# Editing an Antibody Fv Against a Glutaredoxin Family Protein

The target is a glutaredoxin family protein from Tessaracoccus, and the sequence used here may be one domain of it. Glutaredoxins are small redox proteins that use cysteine chemistry to reduce disulfide bonds. The binder is an antibody Fv, made of a VH and a VL chain. Every structure and outcome below is a computer prediction, with no laboratory measurement behind it.

Target sequence: MAPAARVRLLTRSGCHLCEDAERIVQRTCQARGATYALVDVDSDEALKAEFSDHVPVLIIDDVVRSYWFVDEAALANWL

Starting binder: VH: DVKLVESGGGLVKPGGSLKLSCAASGFTFSKATLSWVRQTPEKRLEWVAIIFQDGNVKYYSDSVKGRFTISRDNAKNTLYLQMSSLKSEDTAMYYCTRVIVTDDNDLVMDYWGQGTSVTVSS VL: DIQMTQSPASLSASVGETVTITCRASGNVYKFLAWYQQKQGKSPQLLVYNADTLADGVPSRFSGSGSGTQYSLKINSLQPEDFGSYYCQHGYSLPFTFGGGTKLEIK

The two are predicted to dock like this:
């Protein structure tokens, strides 16, 4: 099994903000040699209840860092 | 019924400070995303700031960044805007809004308060 | 930043007429566009979202349309309660920006 990713991006199908956020996360993580995981918010009732209205959600080391928008410079600094 | 009621506006000199409040009811405040929008005397609408449900994620327009601080008290169902270093161009009606994402991922302000007036003049 | 250019700035029309207000974005907003109505002395209220979906309680004489950078709000069979100002807003990214507004006056 692959090790758990330090960066998690909570997303939903058909979400344009999620697509934009993913491009930034993928690019930044690749540049810094970090891994990330996409998590479908609708596949887990607890995540859906907590985050459904705020996807995409950026979580790093179990801390929520942003909602809806990802700041590329901030993400790079945390990695 | 959703209600958003702003207060704290007034007349202030340039360089001064003012703190606006927005009392909310009719929805689960602690799960909501909230924003300030202002309307200038020329009737232009300008987004000012947004704050997410936990109070730790915030964004500001470039025109107010560094001078204004958005905050919330979820125990009191109240949104705040601390304004400092006020300029004449900050003169406006300030509205508290709720921001939602629609099913098709549009970001819209579905409820607006009645506004509180801020005038910055000598 | 995406800028919204709205026209006309003001418009006079009679009850029963059909009017159209337009909004142009400086970049593609992918139908993430809302229209707000502001009646005299009141705050704005959401009228249309996603370019063409009416908010709850909005009469069917209102319709929104458009894609890409070009959007319109049409009011068929204008009623006295429709006078006021109308604003478009994109919800695609931050900052949220609004059109300059259209003041609709009833003759």
């Amino acid at each position: 099994m692959a090790p758990a990713a330090r960066v998690r991006l909570l997303t939903r199908s058909g979400c344009h903000l999620c697509e934009d956020a993913e491009r930034i996360v993928q690019r930044t993580c690749q540049a810094r040699g970090a891994t990330y995981a996409l998590v479908d918010v609708d596949s887990d009732e607890a995540l859906k209840a907590e985050f459904s209205d705020h996807v995409p959600v950026l979580i790093i080391d179990d801390v929520v860092r942003s909602y809806w928008f990802v700041d590329e410079a901030a993400l790079a600094n945390w990695l | 019924d959703v209600k958003l009621v702003e207060s704290g506006g007034g007349l202030v000199k340039p360089g001064g400070s003012l703190k606006l409040s927005c009392a909310a009811s009719g929805f689960t405040f602690s799960k909501a995303t909230l924003s300030w929008v202002r309307q200038t005397p020329e009737k232009r609408l300008e987004w000012v700031a947004i704050i997410f449900q936990d109070g730790n994620v915030k964004y500001y327009s470039d025109s107010v960044k560094g001078r204004f601080t958005i905050s919330r008290d979820n125990a009191k169902n109240t949104l705040y805007l601390q304004m400092s270093s006020l300029k004449s161009e900050d003169t406006a009606m300030y509205y508290c809004t709720r921001v939602i994402v629609t099913d098709d991922n549009d970001l819209v302000m579905d409820y607006w308060g009645q506004g509180t007036s801020v005038t910055v003049s000598s | 930043d995406i800028q919204m250019t709205q026209s006309p700035a003001s418009l006079s029309a009679s009850v029963g007429e059909t009017v159209t207000i337009t909004c142009r974005a400086s970049g593609n907003v992918y139908k993430f566009l809302a229209w707000y109505q502001q009646k005299q002395g009141k705050s704005p209220q959401l009228l249309v979202y996603n370019a063409d979906t009416l908010a709850d309680g909005v009469p069917s004489r209102f319709s929104g349309s458009g894609s890409g950078t070009q959007y319109s709000l049409k009011i068929n069979s204008l009623q006295p309660e429709d006078f006021g100002s109308y604003y478009c807003q994109h919800g695609y990214s931050l900052p949220f920006t609004f059109g300059g507004g259209t003041k609709l006056e009833i003759k």

## The site and the starting interface

Residues are numbered sequentially along each chain, not by an antibody scheme. The target's site combines a helical part (H16, L17, D20), a strand (R65, S66, Y67) and loops (R12, C15, S52 to V55, W68, F69). It is rich in aromatic surface, with polar and charged groups around it.

In the starting model, VH does most of the work. In CDR-H2, F52 packs against the target's H54, Y67 and W68, Q53 hydrogen-bonds to H54 and Y67, and I50 rests on W68. In CDR-H3, L107 covers L17, W68 and F69. VL adds F32 and Y92 against H16, and L94 against F69.

Each candidate below changes the best design so far, called the reference. An edit is carried forward only if the modelled interface improves.

## Candidate 1: VH Q53H

Q53 lies in CDR-H2, where it hydrogen-bonds to the target's H54 and Y67 and packs on both. The edit puts histidine there.

The modelled interface is essentially unchanged, so Q53 stays. H53 keeps the packing and the hydrogen bond to H54 but loses the one to Y67. Nearby, T33 and F52 lose contact with H54, and I50 with W68. Histidine's aromatic ring may offset some of these losses.

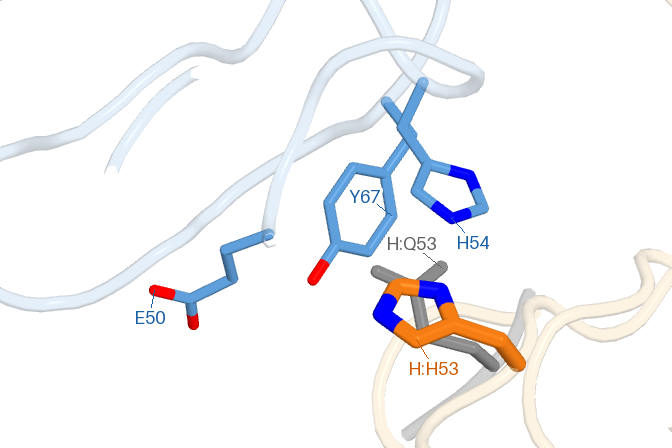
VH Q53H, shown with the target's E50, H54 and Y67; the old side chain is gray, the new one orange and the target blue. These views use one predicted model apiece and draw its polar contacts as dashes; the text goes by what most predictions agree on, which may be fewer bonds.

## Candidate 2: VH F52Y

F52, also in CDR-H2, packs on the target's H54, Y67 and W68. Tyrosine keeps the aromatic ring and adds a hydroxyl group.

With this edit the modelled interface deteriorates, and F52 is retained. The model does not settle on a trustworthy placement for the candidate, so there are no reliable contacts to explain the result. The added polar group may be unwelcome in a largely aromatic setting.

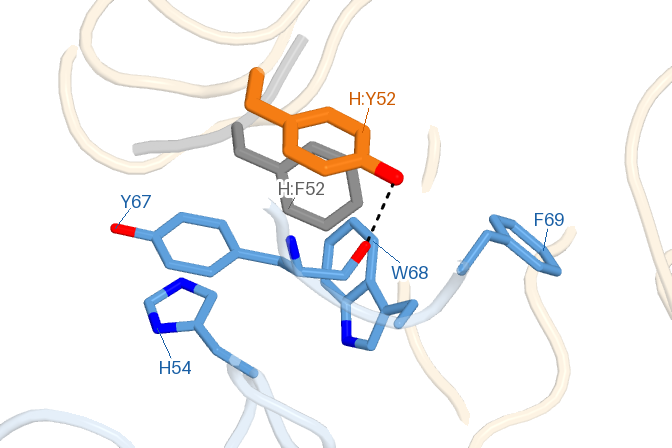
VH F52Y beside the target's H54, Y67, W68 and F69.

## Candidate 3: VH L107P

L107 sits in CDR-H3 and packs on the target's L17, W68 and F69. The edit replaces it with proline, which is also nonpolar but has a more rigid backbone.

The modelled interface improves, and P107 joins the reference. The new residue itself touches less, keeping only W68. Meanwhile VL F32 reaches L17 and VL F96 reaches F69. A plausible reading is that the smaller, stiffer residue leaves room for VL to engage.

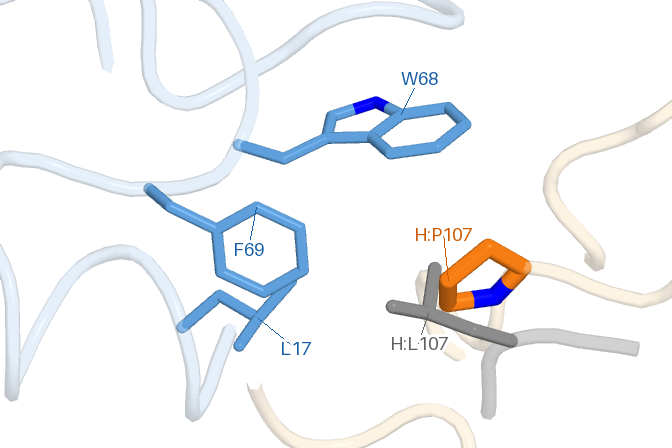
VH L107P, with the target's L17, W68 and F69.

## Candidate 4: VH Q53H, with P107 present

The histidine edit returns in the new reference. Here Q53 hydrogen-bonds to the target's H54 and Y67 and packs on H54.

This time the modelled interface improves, so H53 is carried forward. It keeps the hydrogen bond to H54, gives up the one to Y67, and packs on both residues. Aromatic contact with Y67 may be worth more here than the lost hydrogen bond. The same edit made no difference before P107 was in place, so its value seems to depend on context.

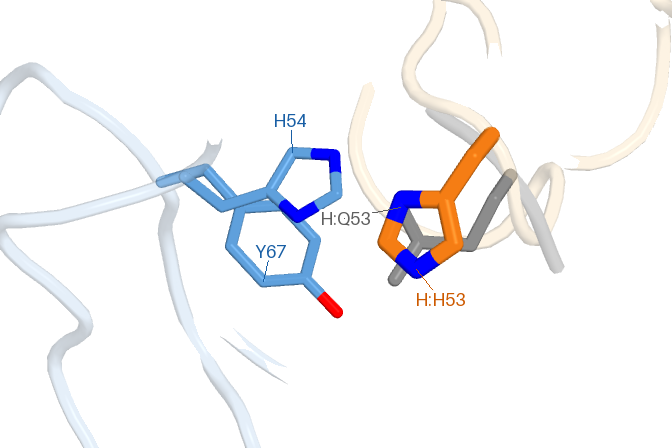
VH Q53H in the P107 background, with the target's H54 and Y67.

## Candidate 5: VH F52L

In the current reference, F52 packs on the target's Y67 and W68. Leucine is nonpolar too, but it has no aromatic ring.

The modelled interface deteriorates sharply, and F52 remains. Again the predicted placement is too uncertain to read contacts from. The loss of aromatic surface facing Y67 and W68 is a likely contributor.

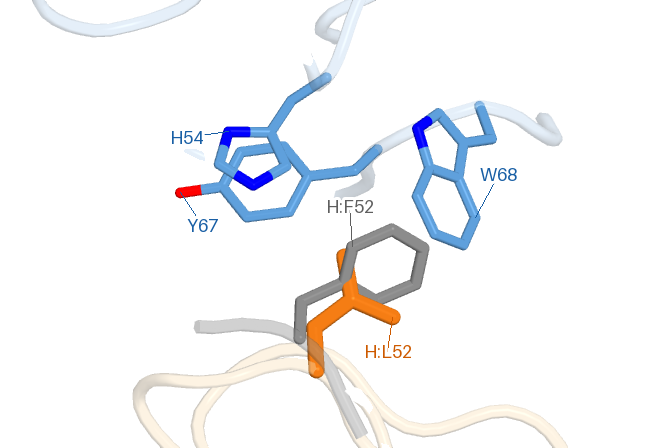
VH F52L, with the target's H54, Y67 and W68.

## Candidate 6: VL L94A

L94, in CDR-L3, packs on the target's F69. Alanine keeps the nonpolar character but is much smaller.

The modelled interface deteriorates, and L94 is kept. A94 still touches F69, while VH I50 and VL F96 gain contact with W68 and VH V99 loses it. The contact changes are mixed, but the smaller side chain probably covers F69 less well.

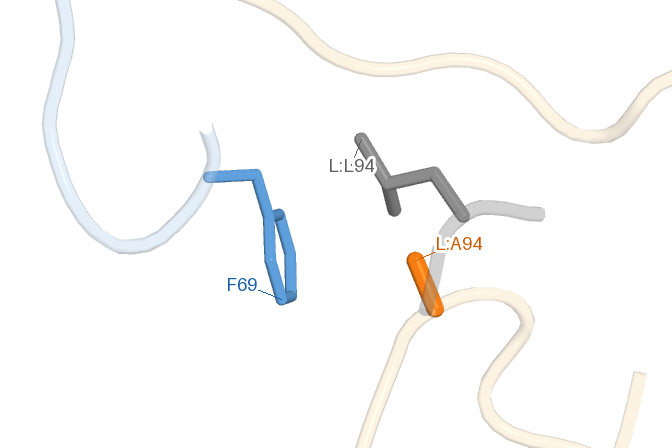
VL L94A next to the target's F69.

## Candidate 7: VH D54E

D54 is the CDR-H2 neighbor of H53 and hydrogen-bonds to the target's Y67. Glutamate carries the same negative charge on a longer side chain.

The modelled interface holds level, and D54 stays in the reference. E54 preserves the hydrogen bond to Y67, which fits the similar chemistry of the two residues.

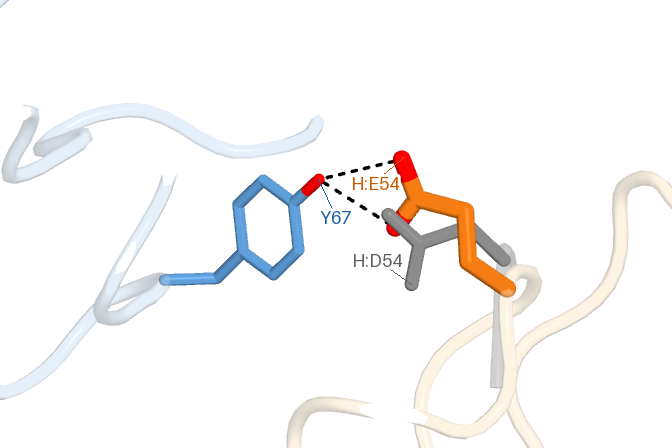
VH D54E, with the target's Y67.

## Candidate 8: VL F96W

F96, in CDR-L3, packs on the target's F69. The edit swaps phenylalanine for tryptophan, a larger aromatic.

The modelled interface improves, and W96 is carried forward. It packs on both W68 and F69, and VH I50 regains contact with W68. The wider aromatic surface likely lets VL span both target residues.

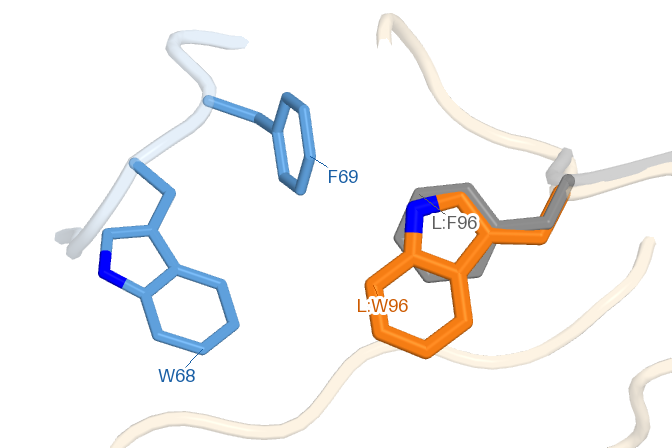
VL F96W, with the target's W68 and F69.

## Candidate 9: VH M109I

M109 is in CDR-H3 but has no steady contact with the target. Isoleucine is also nonpolar, and its side chain is branched.

The modelled interface improves, and I109 enters the reference. It makes no steady target contact either, so the contacts do not explain the gain. An indirect effect within the antibody is possible, but nothing here shows it.

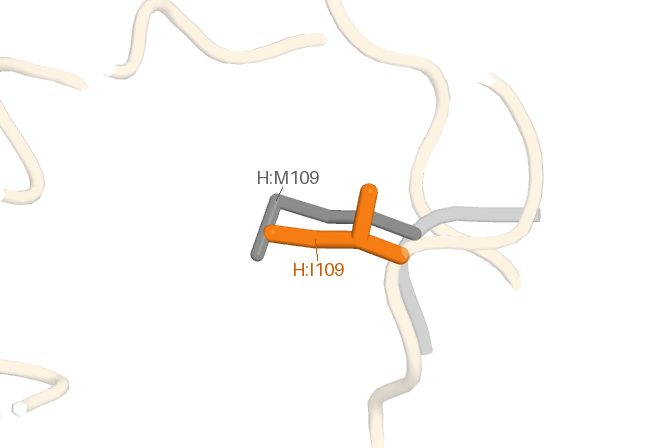
VH M109I, with no target residue close enough to be drawn.

## Candidate 10: VH F52I

F52 now packs on the target's H54, Y67 and W68. Isoleucine offers a branched, nonaromatic side chain in its place.

The modelled interface deteriorates sharply, so F52 is retained. I52 still packs on Y67 and W68 but loses H54. Elsewhere, VH I50 and VL W96 lose W68, and VL Y92 loses a hydrogen bond to D20. As with leucine, the missing aromatic ring is the likeliest weakness.

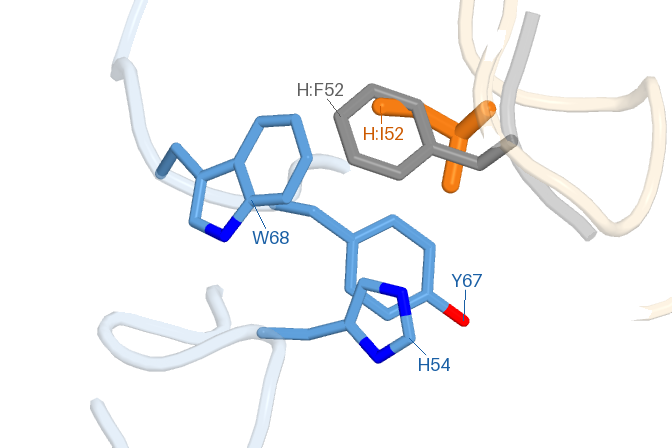
VH F52I, with the target's H54, Y67 and W68.

## Candidate 11: VH H53I

H53 hydrogen-bonds to the target's H54 and packs on H54 and Y67. Isoleucine is nonpolar and cannot form a side-chain hydrogen bond.

The modelled interface deteriorates sharply, and H53 stays. I53 packs only on H54. Its neighbors suffer too: F52 loses H54, Y59 loses its hydrogen bond to the backbone of Y67, and VL W96 loses W68. This spot appears to need a polar group.

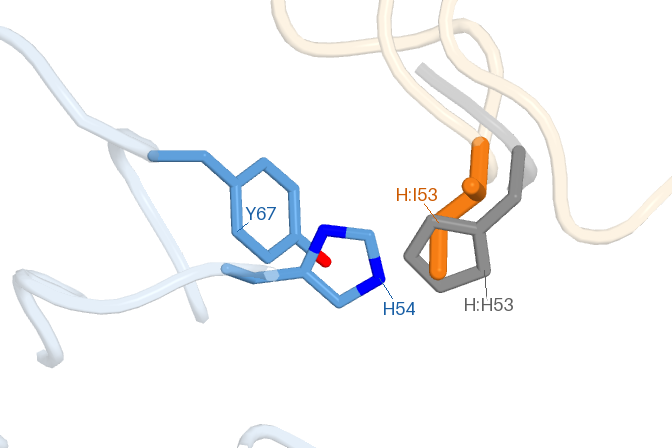
VH H53I, with the target's H54 and Y67.

## Candidate 12: VH D54T

D54 hydrogen-bonds to the target's Y67 and packs on it. Threonine is smaller and uncharged, though still polar.

The modelled interface is about as good as before, and D54 is kept. T54 only grazes Y67, with no hydrogen bond. Since the outcome hardly moves, the prediction seems to place little weight on this contact.

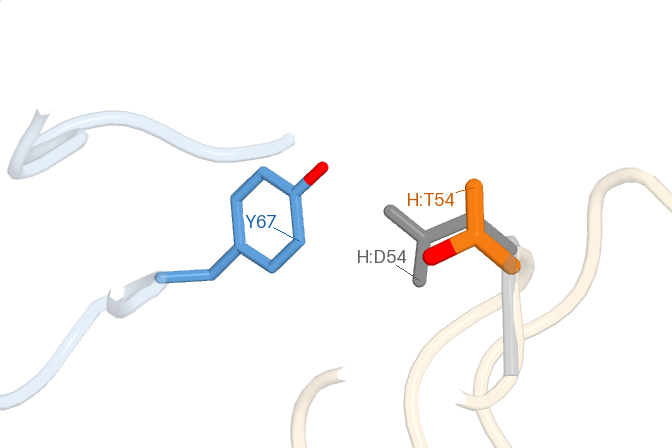
VH D54T, with the target's Y67.

## Candidate 13: VH F52Y, with H53, P107, I109 and W96 present

Tyrosine is placed at position 52 again, now in the updated reference, where F52 packs on the target's H54, Y67 and W68.

The modelled interface deteriorates sharply, and F52 remains. This time contacts can be read: Y52 packs on Y67 and W68 and hydrogen-bonds to the backbone of Y67, but it loses H54. VH I50 and VL W96 also lose W68, and Y59 loses its hydrogen bond to the backbone of Y67. The extra hydroxyl probably disturbs a nonpolar fit, and the new hydrogen bond does not make up for it.

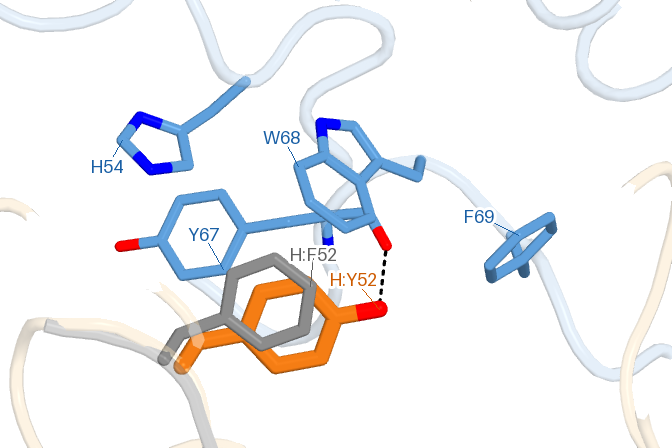
VH F52Y in the updated reference, with the target's H54, Y67, W68 and F69.

## Candidate 14: VH P107Y

P107 packs on the target's L17 and W68. Tyrosine is far larger, aromatic and able to hydrogen-bond.

The modelled interface deteriorates sharply, so P107 is kept. Y107 holds on to L17 and W68 and adds a hydrogen bond to the backbone of V55. In exchange, VH F52 loses H54, VL Y92 loses D20 and VL W96 loses F69. The bulk of tyrosine may push neighboring residues out of place.

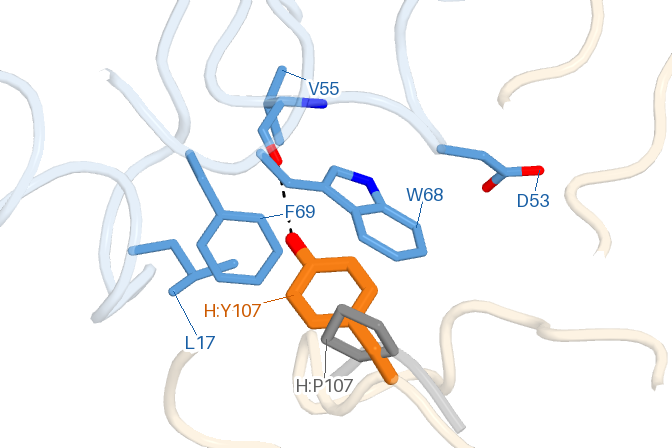
VH P107Y, with the target's L17, D53, V55, W68 and F69.

## Candidate 15: VH P107L

This edit restores the starting leucine where P107 packs on the target's L17 and W68.

The modelled interface deteriorates sharply, and P107 stays. L107 packs on W68 and F69 but gives up L17, while T33 and I50 lose W68 and F52 loses H54. Leucine is nonpolar like proline, so polarity is not the issue; its more flexible backbone may be.

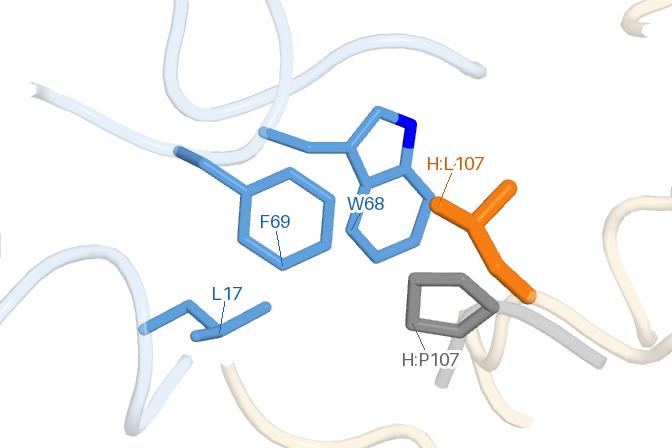
VH P107L, with the target's L17, W68 and F69.

## Candidate 16: VH F52L, with I109 and W96 present

Leucine is tried at position 52 once more, replacing an F52 that packs on the target's H54, Y67 and W68.

The modelled interface again deteriorates sharply, leaving F52 in place. L52 touches Y67 and W68 but not H54. VH I50 and VL W96 lose W68, and VL Y92 loses its hydrogen bond to D20. The pattern matches isoleucine's and again points to the missing ring.

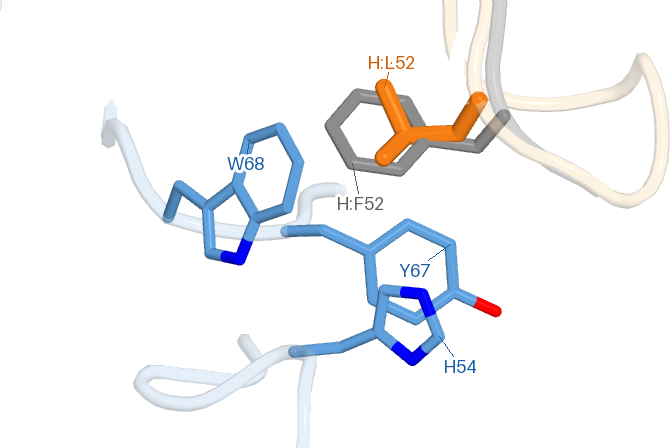
VH F52L in the updated reference, with the target's H54, Y67 and W68.

## Candidate 17: VH I50Y

I50, at the start of CDR-H2, packs on the target's W68. Tyrosine brings a much larger, aromatic side chain.

The modelled interface deteriorates sharply, and I50 is retained. Y50 packs on both W68 and F69, yet VL W96 loses contact with both. The larger residue seems to take over surface that W96 was using.

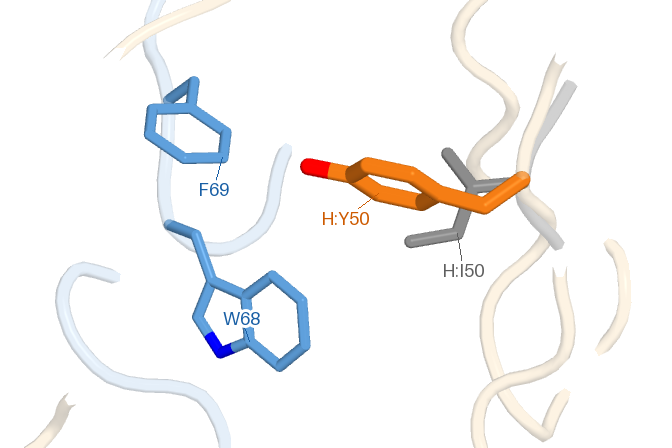
VH I50Y, with the target's W68 and F69.

## Candidate 18: VH Y59E

Y59, in CDR-H2, hydrogen-bonds to the backbone of the target's Y67 and F69. Glutamate replaces its aromatic ring with a shorter, negatively charged side chain.

The modelled interface shows no real change, and Y59 stays. E59 loses those hydrogen bonds and sits near the target's D71, which is also negative. F52 loses H54 and W96 loses W68. These changes would suggest a poorer result, so the contacts do not account for the level outcome.

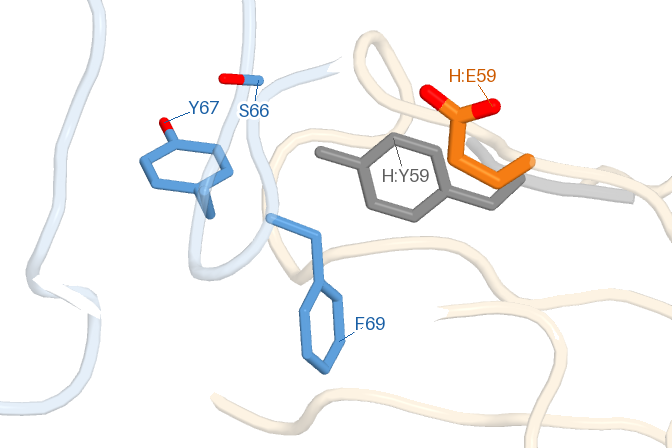
VH Y59E, with the target's S66, Y67 and F69.

## The resulting design

The best design is the reference after candidate 9. It carries Q53H, L107P and M109I in VH and F96W in VL, and its modelled interface is far better than the starting one.

Best binder: VH: DVKLVESGGGLVKPGGSLKLSCAASGFTFSKATLSWVRQTPEKRLEWVAIIFHDGNVKYYSDSVKGRFTISRDNAKNTLYLQMSSLKSEDTAMYYCTRVIVTDDNDPVIDYWGQGTSVTVSS VL: DIQMTQSPASLSASVGETVTITCRASGNVYKFLAWYQQKQGKSPQLLVYNADTLADGVPSRFSGSGSGTQYSLKINSLQPEDFGSYYCQHGYSLPWTFGGGTKLEIK

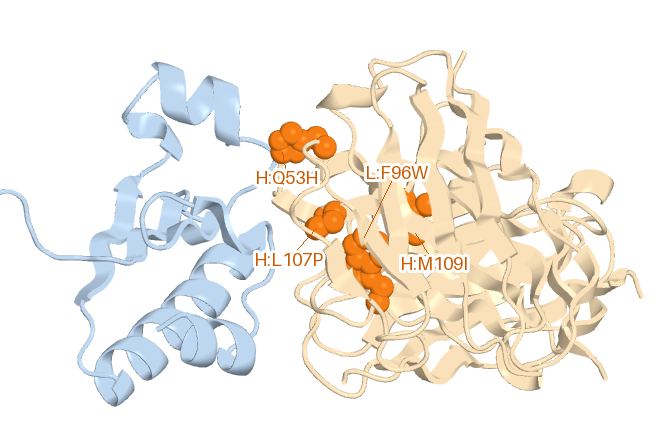
The whole complex, with the target pale blue, the binder pale orange and the side chains that differ from the start shown as orange spheres.

## What this target wants from a binder

The predictions favor a nonpolar, aromatic core over the target's H54, Y67, W68 and F69. VH F52 is its clearest anchor: tyrosine, leucine and isoleucine all do worse there, so both the ring and the absence of a hydroxyl seem to matter.

At VH 53, the predictions favor a side chain that is both polar and aromatic. Histidine beats glutamine once P107 is present, and isoleucine does far worse. At VH 107, proline is favored over both leucine and tyrosine, even though those two make contacts of their own.

VH I50 and VL W96 share the surface around W68 and F69. A large aromatic is favored at VL 96, whereas tyrosine at VH 50 appears to crowd it. VL L94 is better left as leucine than trimmed to alanine.

Other positions look more forgiving. VH D54 accepts glutamate or threonine with little change, and VH Y59 accepts glutamate, though for no clear reason. Isoleucine at VH 109 helps without touching the target, so its benefit remains unexplained.

The main things to avoid are removing the ring at VH 52, removing the polar group at VH 53, and adding bulk at VH 50 or 107. A new contact is not enough by itself: several candidates gain one while neighboring residues lose theirs, and their predicted interfaces are worse.